User: The target is a CSD domain-containing protein from Kutzneria.

Target sequence: MAEGTVTWWHGGKGYGFVCPDGGGPDLTVYFTQLRDGLTKLVQGDRVSYELVTTSKGPLVVNVRTAVDHERK

Starting antibody Fv, numbered sequentially along each chain: VH: EVQLVESGGGLVQPGGSLRLSCAASGYTFSESYDHWVRQAPGKGLEWIGGIFTHIDVEIFSPKFKGRFTISADTSKNTAYLQMNSLRAEDTAVYYCAREDLLELRSYWGQGTLVTVSS VL: DIQMTQSPSSLSASVGDRVTITCRASSSDDDDEYHWYQQKPGKAPKLLIYSATTLQSGVPSRFSGSRSGTDFTLTISSLQPEDFATYYCQQDDSNDLTSTFGQGTKVEIK

Backbone model:
């Protein structure tokens, strides 16, 4: 489970990019991987995701809104 | 230099099938959206559908769903349009286009003519 | 079902004229994307403007695009002989990710 920040979203094509917290190049996110009722992302959104390796390279899966969690 | 070349067009009888190919050269296959657009003689452009090649997800105009399918073979840097149950109104020039999702560039082939006639 | 209606269907203009072509979407979402293409006889379409206003690399600066609600405008500030072509608008629908072309506008130069 990794976290990152949305850097861009193309609403008309349903894809965009996430900048990983751990560093490295931006990752492509497709609309098919948005979870918890998300239909789009917005620049600056904090997200959690999983990174899987496929025969076509890395794929971001299971994108969800990242939640700041504080004890209350 | 990136080039897209369509092939597979020609004369086919009504009810027949054809598979069009769109081969790219001068370009390493990457995350792309490949789509097909047709133009009947003397008519405007008509979008058929596309495929996100990295995830193999197809999007179709409702008009063509069920008769046409789109696929891609990334090892051959090629996209395909499979057309079934062809009718005379499917006579057109078929263009392929590729959008590089990472560099945000768009490329077009020169088209291939499909003629559906008895 | 999105419909893209271009106006006019054709026009004739002289070299140096300002030409305006309008495309109207039957409905529009703020996240929809809009593009303009030029097509010359016997050739593939060429992207001129994407995202309603952004000029594609290599396209002359006399071409510009604008958006006002569901109305999208392509303007050629000073028509040149090589601008004889048919122009198409295109919408990418953010809700179902389908695309729709307008019916085209033929520009004839006199």

The structures and binding effects discussed here, however plausible, are computed rather than measured.

What's the predicted binding verdict on heavy I55P?

Expert: Unfavorable: much weaker predicted binding. Heavy Ile55, in CDR-H2, rests against target Tyr30. Proline keeps that contact and reaches target Leu59, but its neighbors shift. Heavy Phe52 trades target Phe31 for Tyr15, and heavy His54 stops packing against target Tyr30, though it gains hydrogen bonds. The loop may depend on isoleucine's shape to sit well. The starting sequence remains the working design.

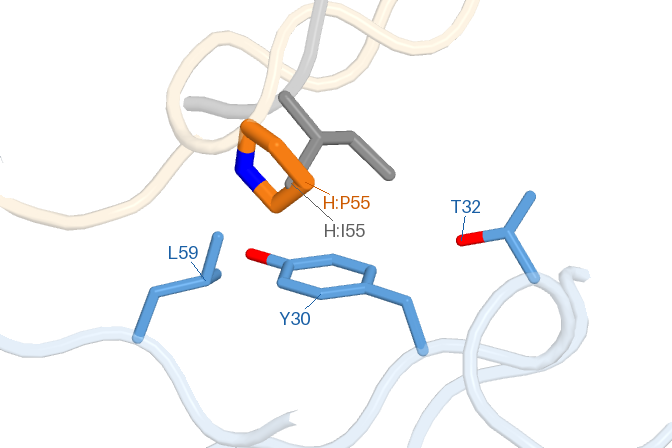
Heavy I55P beside target Tyr30, Thr32 and Leu59, with the old side chain gray, the new one orange and target residues blue. The close-ups each come from a single predicted structure, whose polar contacts are dashed; the text counts only contacts that most of the models share.

User: Is light S94L expected to reduce binding to the target?

Expert: Yes, the predictions say it does. Serine and leucine at this CDR-L3 position both lie against target Gly11, and the heavy chain even gains contacts with target Phe31 and Lys13, so the contacts don't explain the loss. Possibly a glycine-rich loop offers little shelter for a larger, greasy side chain. Serine stays.

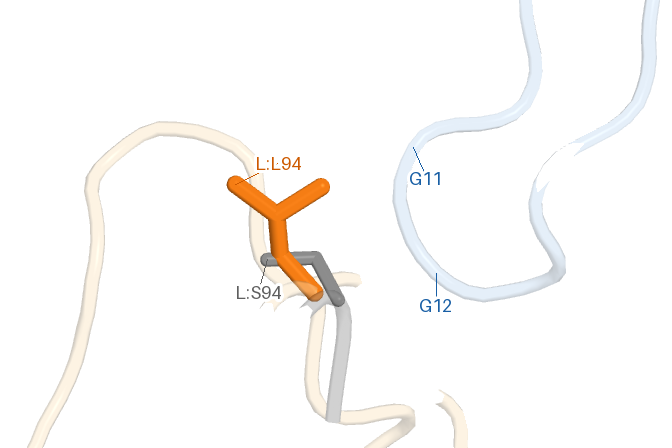
Light S94L near target Gly11 and Gly12.

User: Would heavy I59N strengthen the binder's modelled grip?

Expert: No, predicted binding stays roughly where it was. Heavy Ile59, in CDR-H2, only grazes target Phe31, and asparagine makes no lasting contact. Nearby, heavy Val57 picks up target Phe31 as heavy Phe52 lets it go. The isoleucine probably contributes little, and the working design is unchanged.

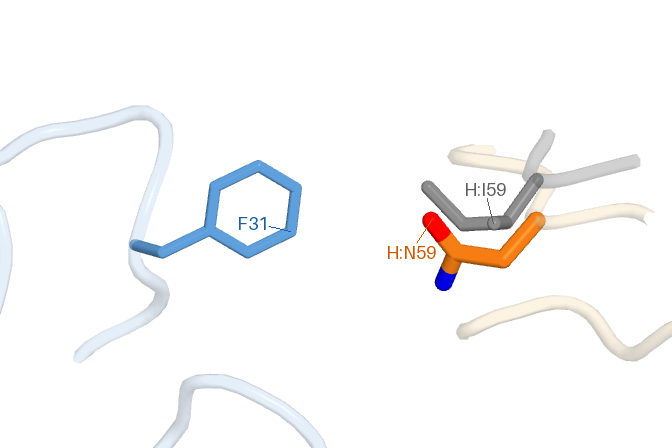
Heavy I59N with target Phe31.

User: How do the predictions judge heavy F52D?

Expert: Unfavorably: binding is expected to be far weaker. Heavy Phe52, in CDR-H2, nestles against target Lys13, Tyr30 and Phe31. With aspartate, the complex can't be modelled reliably, so its new contacts are unknown. A short, charged group is probably a poor substitute for a hydrophobic one beside aromatic rings, even with a lysine close by. Phenylalanine stays.

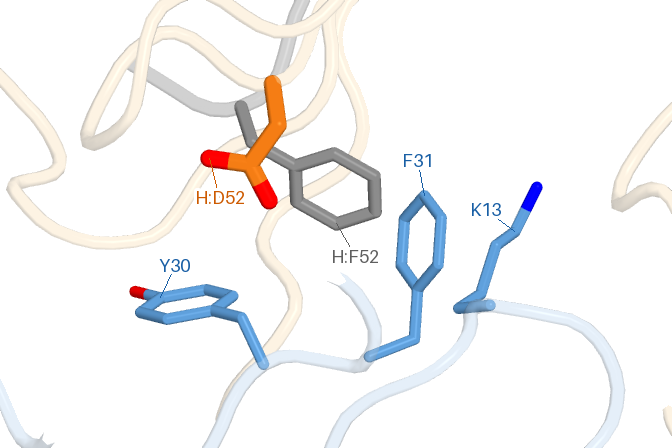
Heavy F52D with target Lys13, Tyr30 and Phe31.

User: Does heavy I55M lower predicted binding?

Expert: Yes, by a lot. Methionine keeps isoleucine's contact with target Tyr30 and extends to Gln33 and Leu59. As with proline, though, heavy His54 loses its packing on target Tyr30, and heavy Phe52 swaps target Phe31 for Tyr15. The site seems to need a particular shape more than extra reach, so the mutation is dropped.

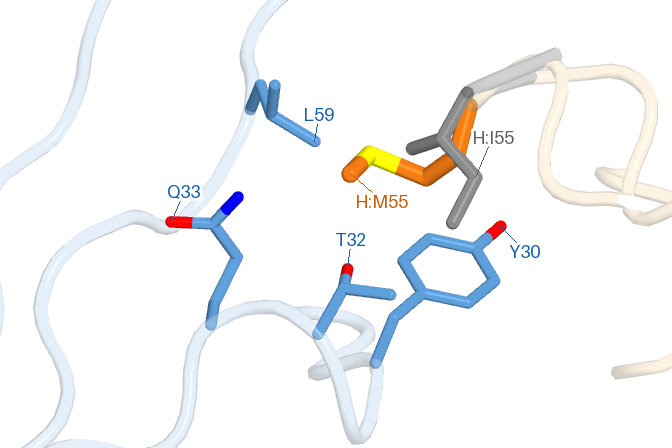
Heavy I55M among target Tyr30, Thr32, Gln33 and Leu59.

User: Would heavy E99R be expected to tighten the grip?

Expert: No, it greatly weakens the predicted grip. Heavy Glu99, in CDR-H3, forms a salt bridge with target Lys13, while arginine finds no stable partner on the target. Reversing the charge removes an attraction and likely adds repulsion from the lysine. The working design keeps glutamate.

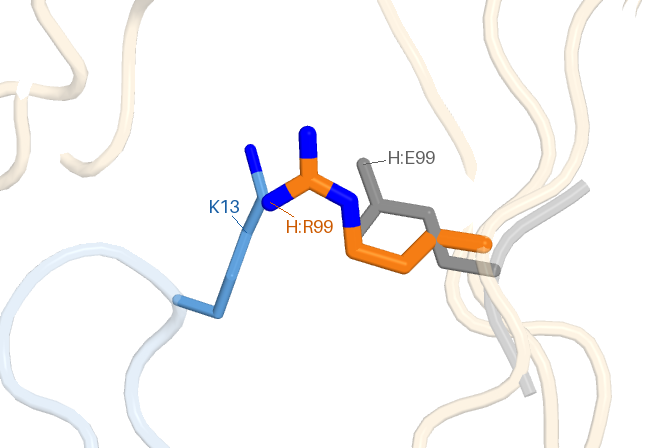
Heavy E99R with target Lys13.

User: What's the computed verdict on heavy D56W?

Expert: Unfavorable: far weaker predicted binding. Heavy Asp56, in CDR-H2, pairs with the positive charge of Lys56 in a target loop. Tryptophan cannot form that salt bridge, and its large ring settles nowhere on the target. The lost charge pair is the likely cause, so aspartate stays.

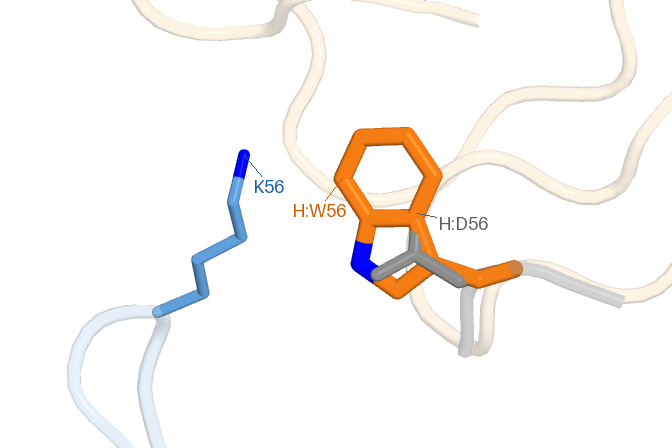
Heavy D56W with target Lys56.

User: Is light D31E predicted to reduce binding?

Expert: No, binding holds in the predictions. Light Asp31, in CDR-L1, lies against target Lys40 and forms a salt bridge with it, and glutamate does the same. The flexible lysine can presumably accommodate either length of acid. With no clear gain, the mutation isn't adopted.

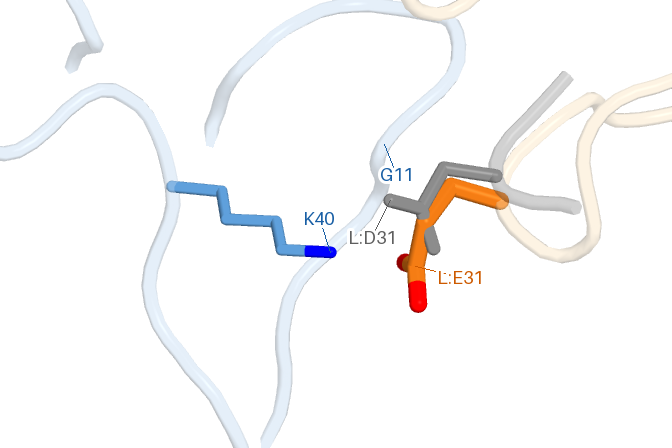
Light D31E near target Gly11 and Lys40.

User: Would heavy I59F give a firmer modelled hold?

Expert: No, predicted binding is about the same. Phenylalanine turns isoleucine's glancing touch on target Phe31 into real packing. However, heavy Phe52 moves from target Phe31 to Tyr15, and heavy Leu101 loses its backbone hydrogen bond to that tyrosine. Gains and losses may cancel, or this position may simply matter little, as asparagine suggests. Isoleucine stays.

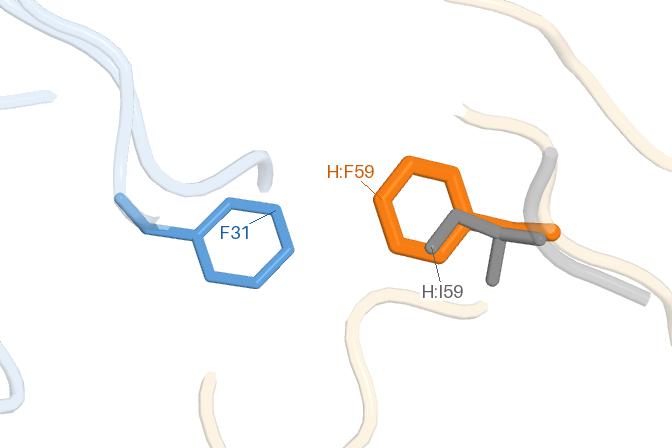
Heavy I59F with target Phe31.

User: What's the predicted verdict on heavy H54Q?

Expert: Favorable: stronger predicted binding. Heavy His54, in CDR-H2, packs against target Tyr30, Lys56 and Gly57 and hydrogen-bonds to the backbone of Pro58. Glutamine gives up the packing on Lys56 and Gly57, keeps the rest, and adds a hydrogen bond to Tyr30. Heavy Ile55 also gains contact with target Leu59, while heavy Glu31 loses its packing on target Thr28.

A flexible amide can both donate and accept hydrogen bonds, which probably helps it link the tyrosine to the nearby target backbone. Heavy H54Q joins the working design.

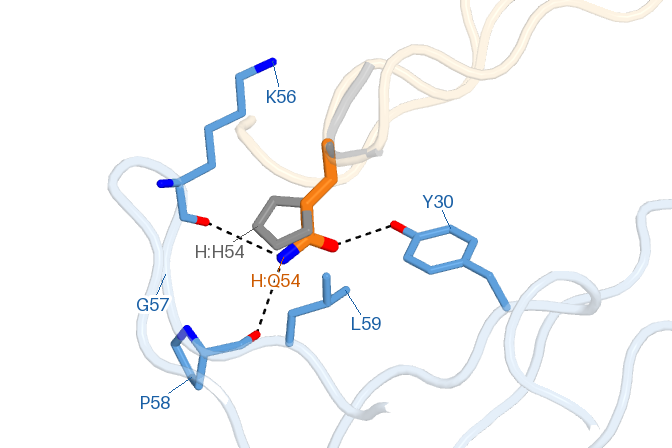
Heavy H54Q among target Tyr30, Lys56, Gly57, Pro58 and Leu59.

User: Does heavy T53H cost any predicted binding?

Expert: No, it holds level with the updated working design. This CDR-H2 residue hydrogen-bonds to target Lys56 through its own backbone, whether it is threonine or histidine. That likely explains why the side chain makes so little difference. Threonine stays.

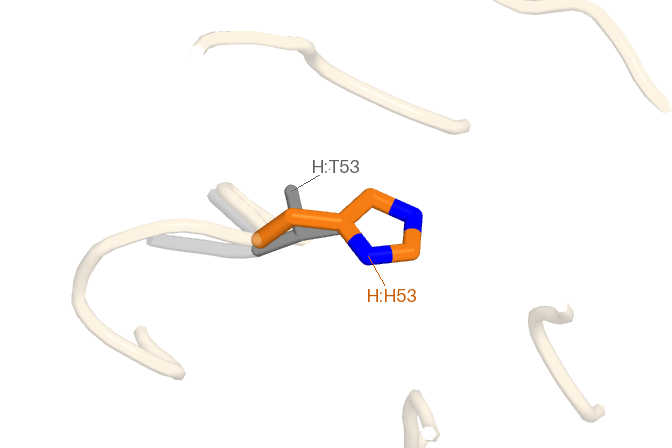
Heavy T53H, with no target residue near enough to be drawn.

User: Would heavy L102R strengthen the predicted grip?

Expert: Yes, it is expected to strengthen binding. Heavy Leu102, in CDR-H3, leans on Phe17 in a target strand. Arginine preserves that contact and adds hydrogen bonds to target Thr28 and the backbone of target Asp26. Its long stem can plausibly do leucine's packing job while its tip reaches polar partners that leucine cannot use. The working design now carries heavy H54Q + L102R.

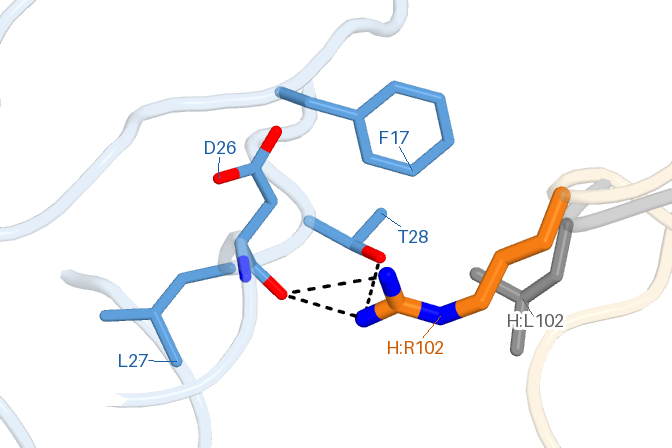
Heavy L102R with target Phe17, Asp26, Leu27 and Thr28.

User: Where do the predictions land on light D92E?

Expert: Indifferent: no real change in predicted binding. Light Asp92, in CDR-L3, touches target Gly12 and forms a salt bridge with target Lys13. Glutamate retains both and also packs against the lysine. The charge pair seems to matter more than the added length, and aspartate stays.

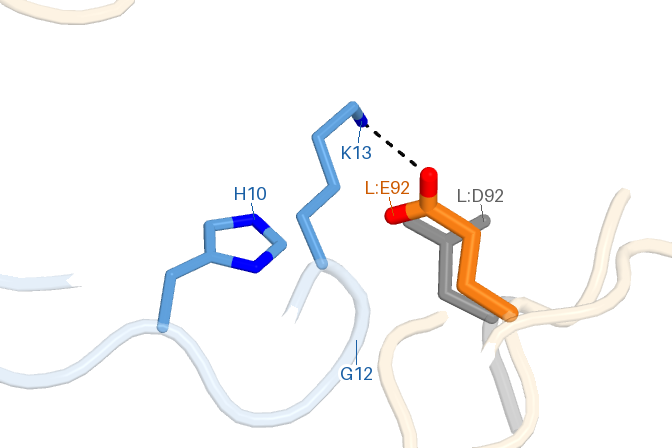
Light D92E beside target His10, Gly12 and Lys13.

User: Is heavy I55L expected to reduce binding?

Expert: Yes, it reduces predicted binding. In the working design, heavy Ile55 contacts target Tyr30 and Leu59, and leucine keeps both and adds Thr32. Heavy Gln54 gains packing on target Leu59 but loses a hydrogen bond to the backbone of target Lys56, and heavy Val57 comes away from target Phe31.

Proline, methionine and leucine all touch more of the target yet unsettle their neighbors. This suggests that isoleucine, branched close to the backbone, helps hold the loop in position. It stays.

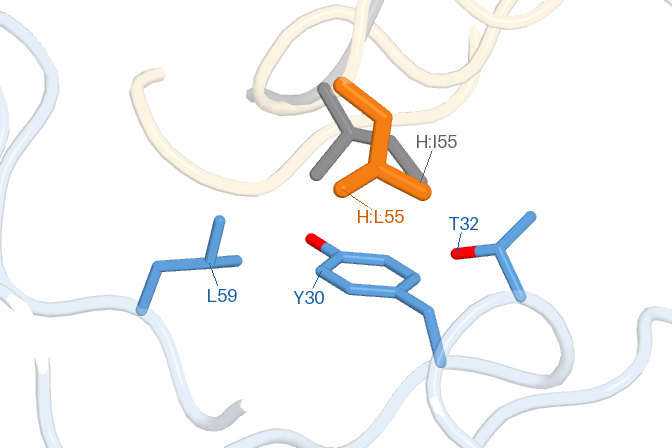
Heavy I55L with target Tyr30, Thr32 and Leu59.

User: Would heavy F52L improve the computed grip?

Expert: No, predicted binding barely moves. Leucine loses phenylalanine's contact with target Lys13 but still packs against Tyr30 and Phe31. Set beside the aspartate result, this suggests that the position needs hydrophobic bulk, though not necessarily a ring. The working design keeps phenylalanine.

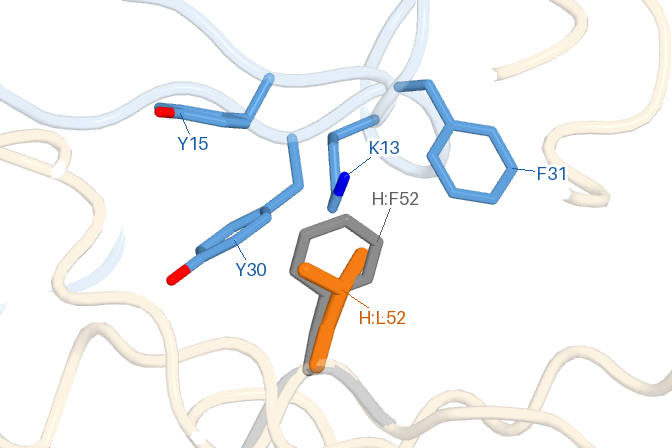
Heavy F52L among target Lys13, Tyr15, Tyr30 and Phe31.

User: Which design comes out best overall?

Expert: The one carrying heavy H54Q + L102R. It is predicted to bind much more strongly than the starting design, and its interface is modelled with confidence.

Final sequence: VH: EVQLVESGGGLVQPGGSLRLSCAASGYTFSESYDHWVRQAPGKGLEWIGGIFTQIDVEIFSPKFKGRFTISADTSKNTAYLQMNSLRAEDTAVYYCAREDLRELRSYWGQGTLVTVSS VL: DIQMTQSPSSLSASVGDRVTITCRASSSDDDDEYHWYQQKPGKAPKLLIYSATTLQSGVPSRFSGSRSGTDFTLTISSLQPEDFATYYCQQDDSNDLTSTFGQGTKVEIK

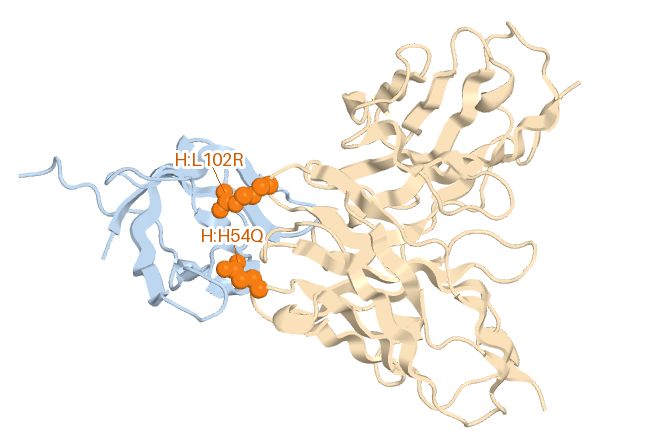
The whole final complex, with the target pale blue, the binder pale orange and the side chains that differ from the start as orange spheres.

User: What does this target want from a binder?

Expert: The predictions favor acids facing its lysines: heavy Glu99 and light Asp92 at target Lys13, heavy Asp56 at target Lys56, and light Asp31 at target Lys40. Either aspartate or glutamate serves at those light-chain positions.

Around target Tyr30 and Phe31, they favor well-fitted hydrophobic side chains, with phenylalanine or leucine at heavy 52 and isoleucine at heavy 55. The gains come from side chains that keep an aromatic contact while adding hydrogen bonds: heavy Gln54 at target Tyr30, and heavy Arg102 across target Phe17 toward Asp26 and Thr28. Heavy 53 and 59 tolerate the substitutions tried, without benefit.

The predictions argue against a positive charge at heavy 99, tryptophan in place of the acid at heavy 56, and aspartate at heavy 52. They also disfavor proline, methionine or leucine at heavy 55, and leucine in place of the small serine at light 94. Touching more of the target is not enough to improve predicted binding.